User: How can a helical binder grip a site where exposed strands mix hydrophobic and charged side chains, flanked by polar loops? The target is a bacterial Ig-like domain-containing protein from Pseudomonas, and the binder is a 63-residue minibinder.

Target sequence: MSTEKNTVPVITSMKDSQGEEIPNSGTTSSTVVQSSGLASAGDELQIFDGATLKGRVVADAAGTWHFILTALSLGVHSITARGRVLHSQARTFTVKA

Starting binder: SSAMSRELRRRLRFLRRMKRQIREQFRLMDEKTDPEDLRELIAAYRRIRAMIRALERKLAALQ

In silico complex, binder last:
């Protein structure tokens, strides 16, 4: 039988439209952000901004995933990646004009 | 200028990855998707495609 382990999803990076890292609790003027992270290979994750589901993504064979956040409103965003059982810690940033 | 060319290629790889990921996000949408989210994803896709084309032209001009 397979003994695959569930990896806790992790958000490892947020990059603005120029490819520059937005640190946790940082600021950006970009309304399009690439979130990236880790999970078990093949896991489907739901990407949330606060309580709002933004979409789904599947981790690749290397256990990495990318999700493009679009149309981000001004203000604070708190992103989580949620697997079936385990979810990531929140990653936050602020969008300003 | 090999430094400029290297930087443009890095930006192109990043934008091409974003474009590919947006297509995957389209594929995972269903009838529960807010129509505004769909429209905004299409707009973002178009913008990224235009940015890629502009960078490709700039890179070609350096060669």
């Amino acid at each position: 039988m397979s003994t695959e382990k569930n990896t806790v999803p992790v958000i490892t990076s947020m990059k603005d439209s120029q490819g520059e890292e937005i640190p946790n609790s940082g600021t950006t003027s970009s309304t399009v952000v690439q979130s990236s992270g880790l999970a078990s290979a093949g896991d489907e994750l739901q990407i949330f901004d606060g309580a709002t589901l933004k979409g789904r993504v599947v981790a690749d064979a290397a256990g990495t995933w990318h999700f493009i956040l679009t149309a981000l409103s001004l203000g604070v965003h708190s992103i989580t990646a949620r697997g079936r059982v385990l979810h990531s810690q929140a990653r936050t940033f602020t969008v300003k004009a | 200028s090999s430094a400029m060319s290297r930087e443009l290629r890095r930006r192109l790889r990043f934008l091409r990855r974003m474009k590919r990921q947006i297509r995957e996000q389209f594929r995972l949408m269903d009838e529960k998707t807010d129509p505004e989210d769909l429209r905004e994803l299409i707009a973002a896709y178009r913008r990224i495609r235009a940015m890629i084309r502009a960078l490709e032209r700039k890179l070609a001009a350096l060669q």

Expert: It has to cover the nonpolar patches while leaving polar groups either a partner or access to water. Here the binder's first helix makes most of the contacts, while its second meets the target loop at Thr70 and Ala71. All structures and binding outcomes here are computed, not measured.

User: Would the binder's Leu28→Met variant be expected to bind less well than the starting design?

Expert: No, better binding is predicted, and it becomes the running best. This first-helix position keeps its packing and backbone hydrogen bond with target Arg56, but trades target Val57 for Glu44 and Val58. Unbranched, flexible methionine may fit across these strands more easily.

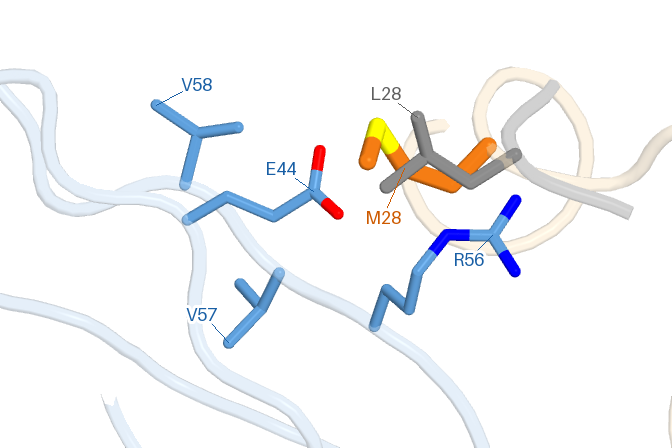
Leu28→Met is shown with the old side chain gray, the new one orange, and target Glu44, Arg56, Val57 and Val58 blue. Dashes in these pictures mark polar contacts in a single prediction; the description keeps to bonds found in a majority of the models.

User: Would Asp37→Glu hurt the binder's grip?

Expert: No, predicted binding holds steady. In the second helix, aspartate only grazes target Leu53, whereas the longer glutamate forms a salt bridge with target Lys54. The cost of shedding water may offset that attraction. Asp37 stays.

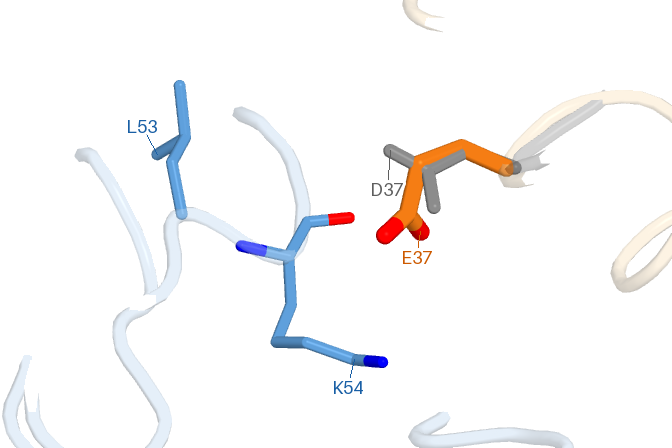
Asp37→Glu is shown beside target Leu53 and Lys54.

User: What would you expect from Met28→Arg?

Expert: Much weaker binding is expected. Arginine still rests on target Val58 but loses the contacts with Glu44 and Arg56, including the backbone hydrogen bond. Its positive charge may be unwelcome so near target Arg56.

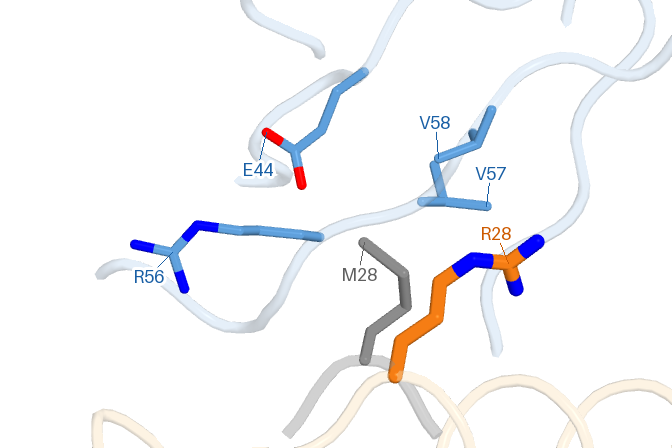
Met28→Arg is shown with target Glu44, Arg56 and Val58.

User: What happens when the binder carries Leu15→Met?

Expert: Predicted binding deteriorates. Either side chain at this first-helix position only brushes target Ser17, so the contacts do not explain the loss.

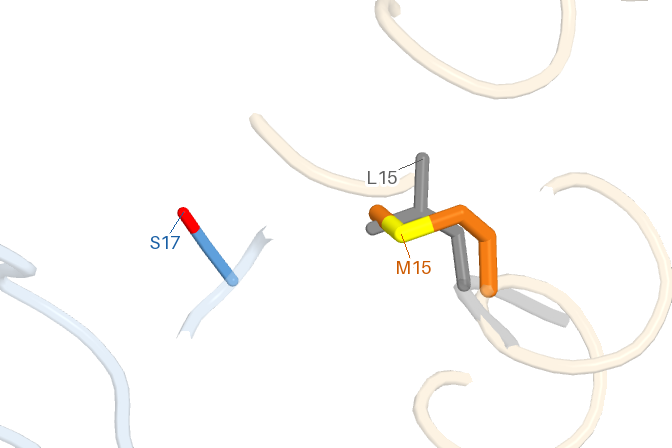
Leu15→Met is shown near target Ser17.

User: Does Phe14→Glu impair binding?

Expert: Yes, severely in the prediction. From the first helix, phenylalanine lies against target Lys15, Ser17, Gln18, Gly19 and Gln34. With glutamate, the binder cannot be placed reliably. A carboxylate that prefers water probably cannot replace a broad ring, even with a target lysine nearby.

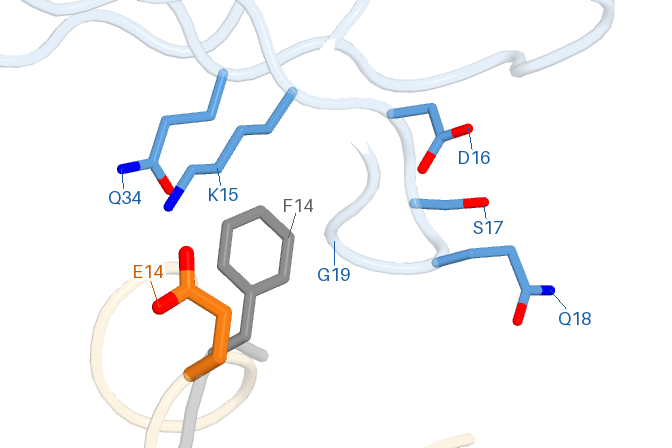
Phe14→Glu is shown with target Lys15 through Gly19 and Gln34.

User: Would a binder with Leu15→Ser and Met28→Gln be expected to bind less well than the running best?

Expert: Yes, far weaker binding is predicted. Polar side chains replace both the leucine near target Ser17 and the methionine against target Glu44, Arg56 and Val58. No dependable bound arrangement emerges, and the loss cannot be assigned to either substitution alone.

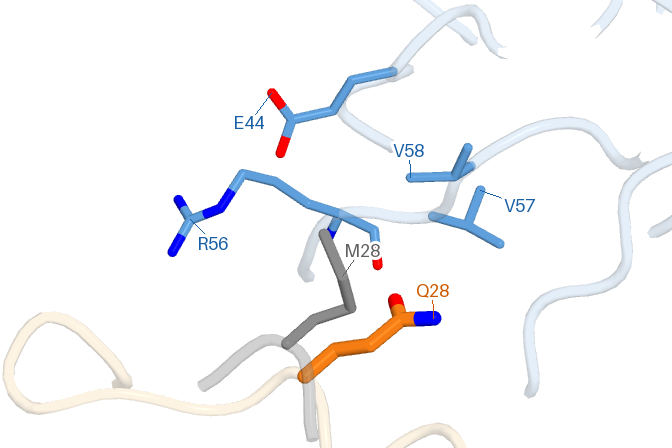
Met28→Gln is shown with target Glu44, Arg56 and Val58.

User: Would Phe14→Ile hurt the grip?

Expert: Yes, it is predicted to weaken binding greatly, leaving the binder's placement uncertain. Isoleucine is hydrophobic but branched and smaller, which suggests that the patch around target Lys15 and Gly19 needs the ring's shape as well as its nonpolar character.

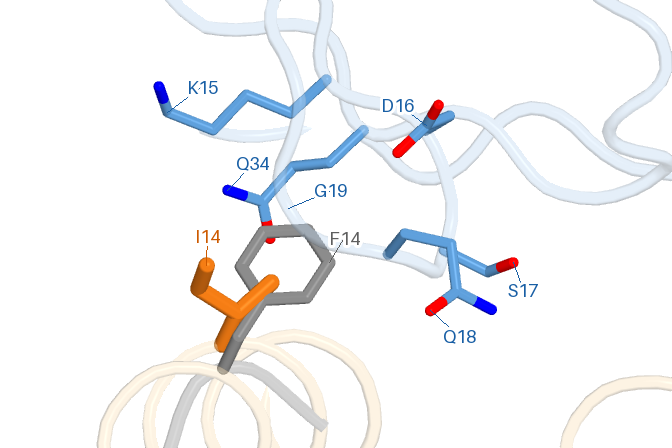
Phe14→Ile is shown with target Lys15 through Gly19 and Gln34.

User: What would you expect from Met28→Gln together with Glu40→Phe?

Expert: Much weaker binding is expected. Beforehand, Met28 sits against target Glu44, Arg56 and Val58, and second-helix Glu40 against target Ala71. Afterward, the complex is too uncertain to describe. Gln28 appears in both unfavorable pairs, which makes it suspect, but neither trial isolates it.

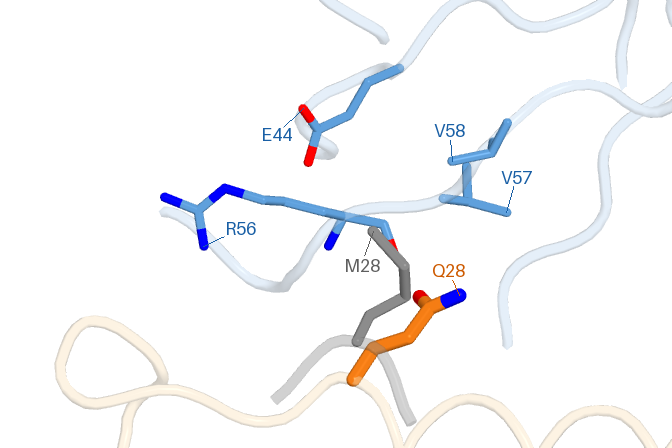
Met28→Gln is shown beside target Glu44 and Arg56 through Val58.

User: What happens to binding with Phe14→Val?

Expert: Predicted binding drops sharply. Valine reaches target Lys15 and Gly19 but gives up Ser17, Gln18 and Gln34, again suggesting that the ring's breadth matters. Elsewhere, binder Arg10 gains a hydrogen bond to the target Gly19 backbone and binder Met18 meets target Gln34, while binder Glu7 comes close to the like-charged target Glu20.

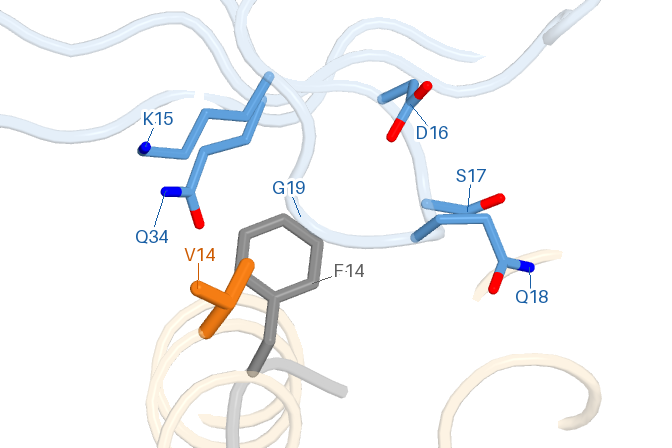
Phe14→Val is shown with target Lys15 through Gly19 and Gln34.

User: Does Arg10→Asp impair binding?

Expert: Yes, modelled binding is badly impaired. This first-helix arginine forms a salt bridge with target Glu20, whereas aspartate finds no lasting contact. Shortening the side chain and reversing its charge probably removes a useful attraction to this loop.

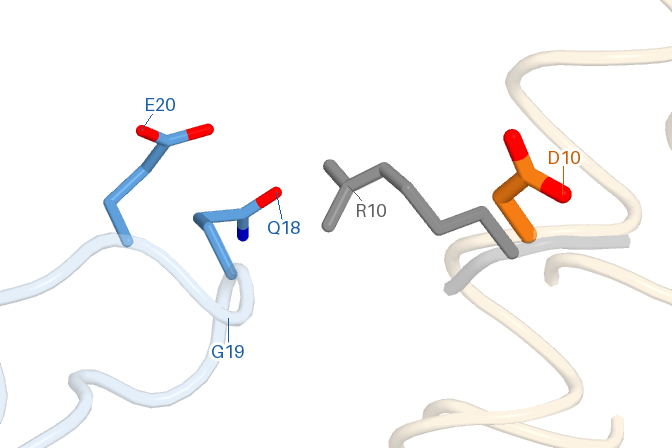
Arg10→Asp is shown with target Gln18, Gly19 and Glu20.

User: What is the expected outcome of Ile48→Phe?

Expert: Greatly diminished binding is expected. The second-helix isoleucine only skims target Val32, yet with phenylalanine the binder has no reliable position on the target. The ring might disturb packing between the helices, though the contacts cannot establish that.

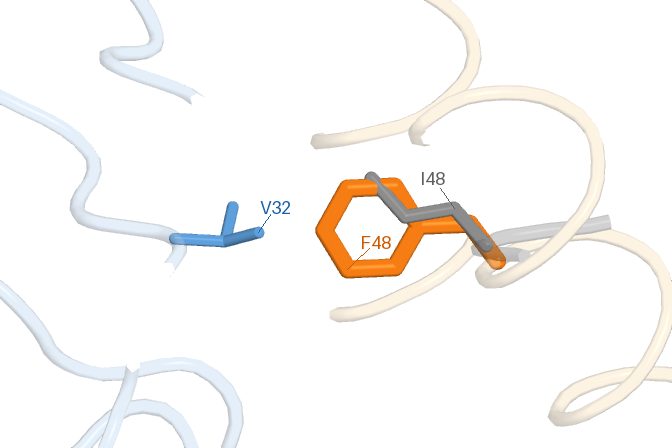
Ile48→Phe is shown near target Val32.

User: Would the Met51→Gln variant be expected to bind less well than the running best?

Expert: Yes, much weaker binding is predicted. This second-helix methionine lightly touches target Ser17, while glutamine makes no steady contact, and binder Asp37 gains a salt bridge with target Lys54. These changes hardly explain so large a loss, so methionine may be supporting the binder's own fold.

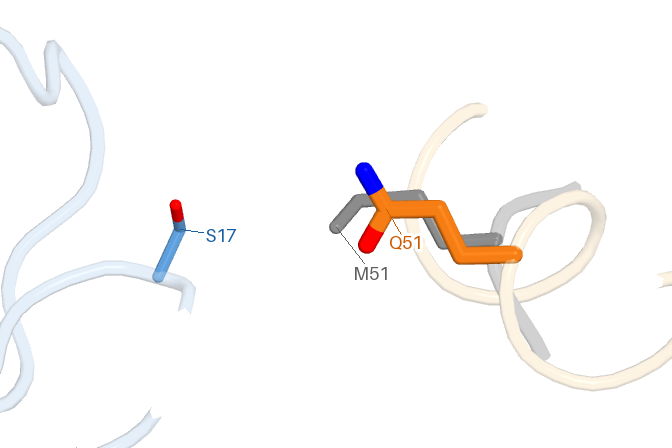
Met51→Gln is shown near target Ser17.

User: Would Glu40→Tyr hurt the grip?

Expert: Yes, it is predicted to weaken binding. Tyrosine rests on target Ala71 just as glutamate does, and binder Met18 gains contact with target Gln34. The ring finds no additional partner, but the contacts give no clear cause for the decline.

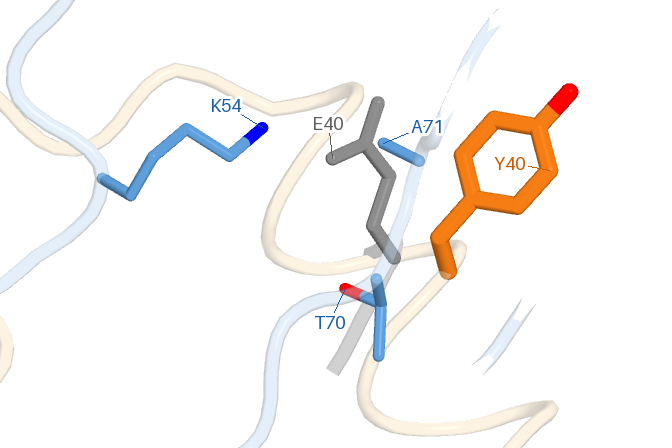
Glu40→Tyr is shown with target Lys54, Thr70 and Ala71.

User: What would you expect from Gln21→Asp with Glu40→Asp?

Expert: Stronger binding is expected, and both join Met28 in the running best. In the first helix, position 21 trades a hydrogen bond to the target His66 backbone for one to target Gln34, still lying against His66 and Ile68. Position 40 keeps its contact with target Ala71. Either substitution, or both, could supply the gain.

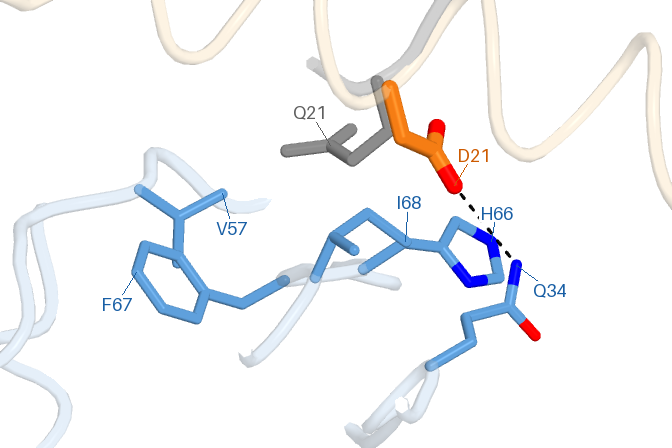
Gln21→Asp is shown with target Gln34, His66 and Ile68.

User: What happens when the binder carries Asp21→Ile?

Expert: Predicted binding improves, and Ile21 enters the running best. The hydrogen bond to target Gln34 disappears, but isoleucine nestles against Gln34 and Phe67 as well as His66 and Ile68. Covering this partly nonpolar strand surface seems to be worth more than a hydrogen bond from a charged group that must shed water.

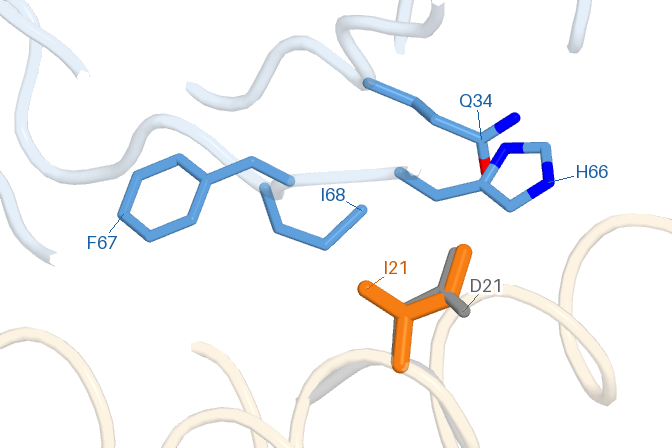
Asp21→Ile is shown with target Gln34, His66, Phe67 and Ile68.

User: Does Leu41→Phe impair binding?

Expert: Yes, computed binding falls steeply. Both side chains make only glancing contact with target Thr70 from the second helix, but binder Ile21 loses its contact with target Gln34. The added bulk may shift how the helices sit.

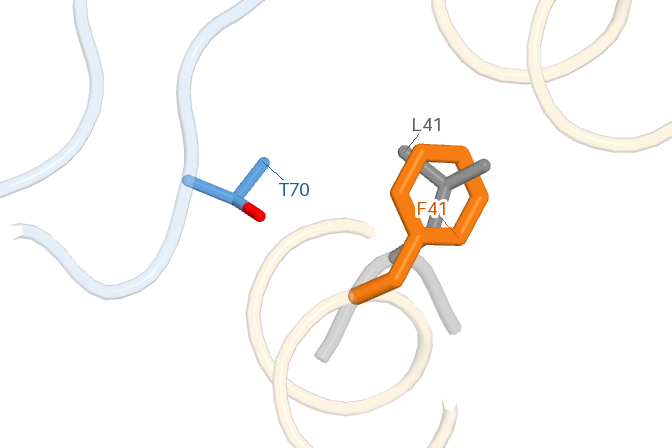
Leu41→Phe is shown near target Thr70.

User: What is the expected outcome of Arg11→His with Met18→Phe?

Expert: Greatly diminished binding is expected. In the first helix, histidine loses arginine's hydrogen bond to target Gln18 and only grazes Ser17 and Gln18. Phenylalanine keeps methionine's contact with target Ile68 and adds Val32 and Gln34. This trial alone cannot separate their effects.

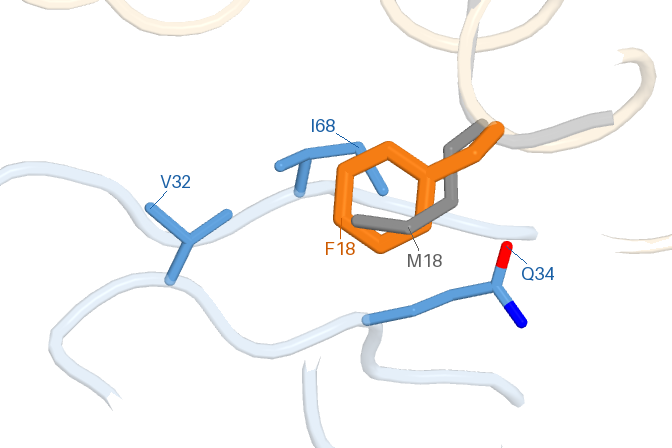
Met18→Phe is shown with target Val32, Gln34 and Ile68.

User: Would a variant with Met18→Phe alone be expected to bind less well than the running best?

Expert: Yes, far weaker binding is predicted, even with binder Arg11 intact. The ring touches target Val32 as well as Ile68, but binder Phe14 loses contact with target Ser17. A rigid ring one helical turn away may nudge Phe14 out of place, so an extra contact need not mean a better fit.

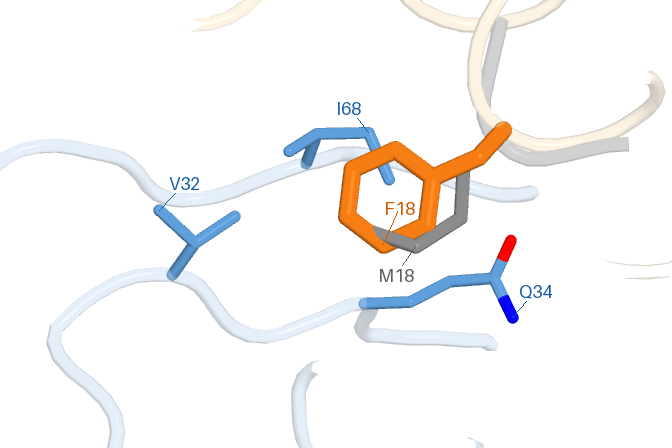
Met18→Phe is shown beside target Val32, Gln34 and Ile68.

User: Would Asp37→Glu hurt the grip of the present running best?

Expert: No, predicted binding again holds steady. Aspartate only brushes target Leu53 and Lys54, while glutamate lies against Lys54 and forms a salt bridge with it. Binder Met28 also regains a contact with target Glu44 that the running best now lacks. With no clear benefit, Asp37 stays.

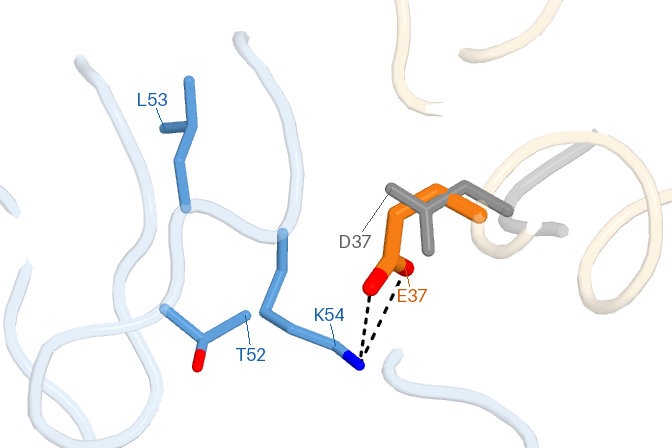
Asp37→Glu is shown with target Thr52, Leu53 and Lys54.

User: Which design is best overall, and what does this target want from a binder?

Expert: The best carries Gln21→Ile, Leu28→Met and Glu40→Asp. It is predicted to bind far better than the start, with a confidently modelled interface.

Final binder: SSAMSRELRRRLRFLRRMKRIIREQFRMMDEKTDPEDLRDLIAAYRRIRAMIRALERKLAALQ

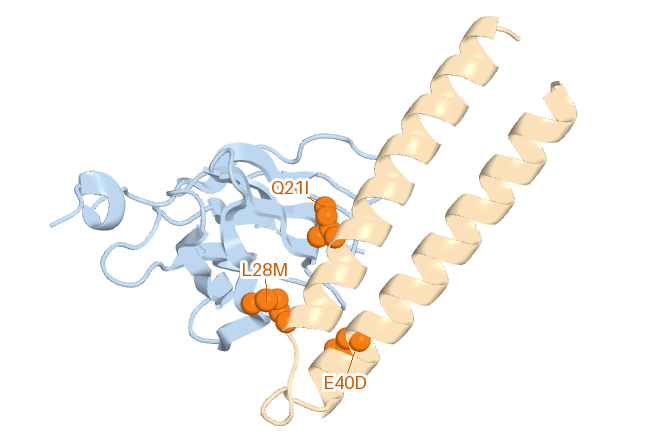
The final complex shows the target in pale blue and the binder in pale orange, with side chains that differ from the start as orange spheres.

The predictions favor a first helix with nonpolar side chains of particular shapes: a broad ring at 14 against target Lys15 and the adjoining loop, flexible methionine at 18 on target Ile68, isoleucine at 21 across target Gln34 and His66 through Ile68, and methionine at 28 against target Arg56 and Val58. Binder Ile22 and Gln25 also meet target Ile68, though no trial tests them.

Polar partners surround these contacts. Arginine is favored over aspartate at binder position 10, near target Glu20, while binder Arg11 hydrogen-bonds to target Gln18 and binder Asp30 pairs with target Arg56. The second helix sets compact Asp40 and Ala44 against target Ala71 and Thr70.

The predictions disfavor smaller or acidic replacements for Phe14, arginine at 28, and aromatic rings at 18, 40, 41 or 48. They also favor keeping binder Leu15 and Met51 despite their marginal target contacts, and give no clear reward for an added salt bridge at 37.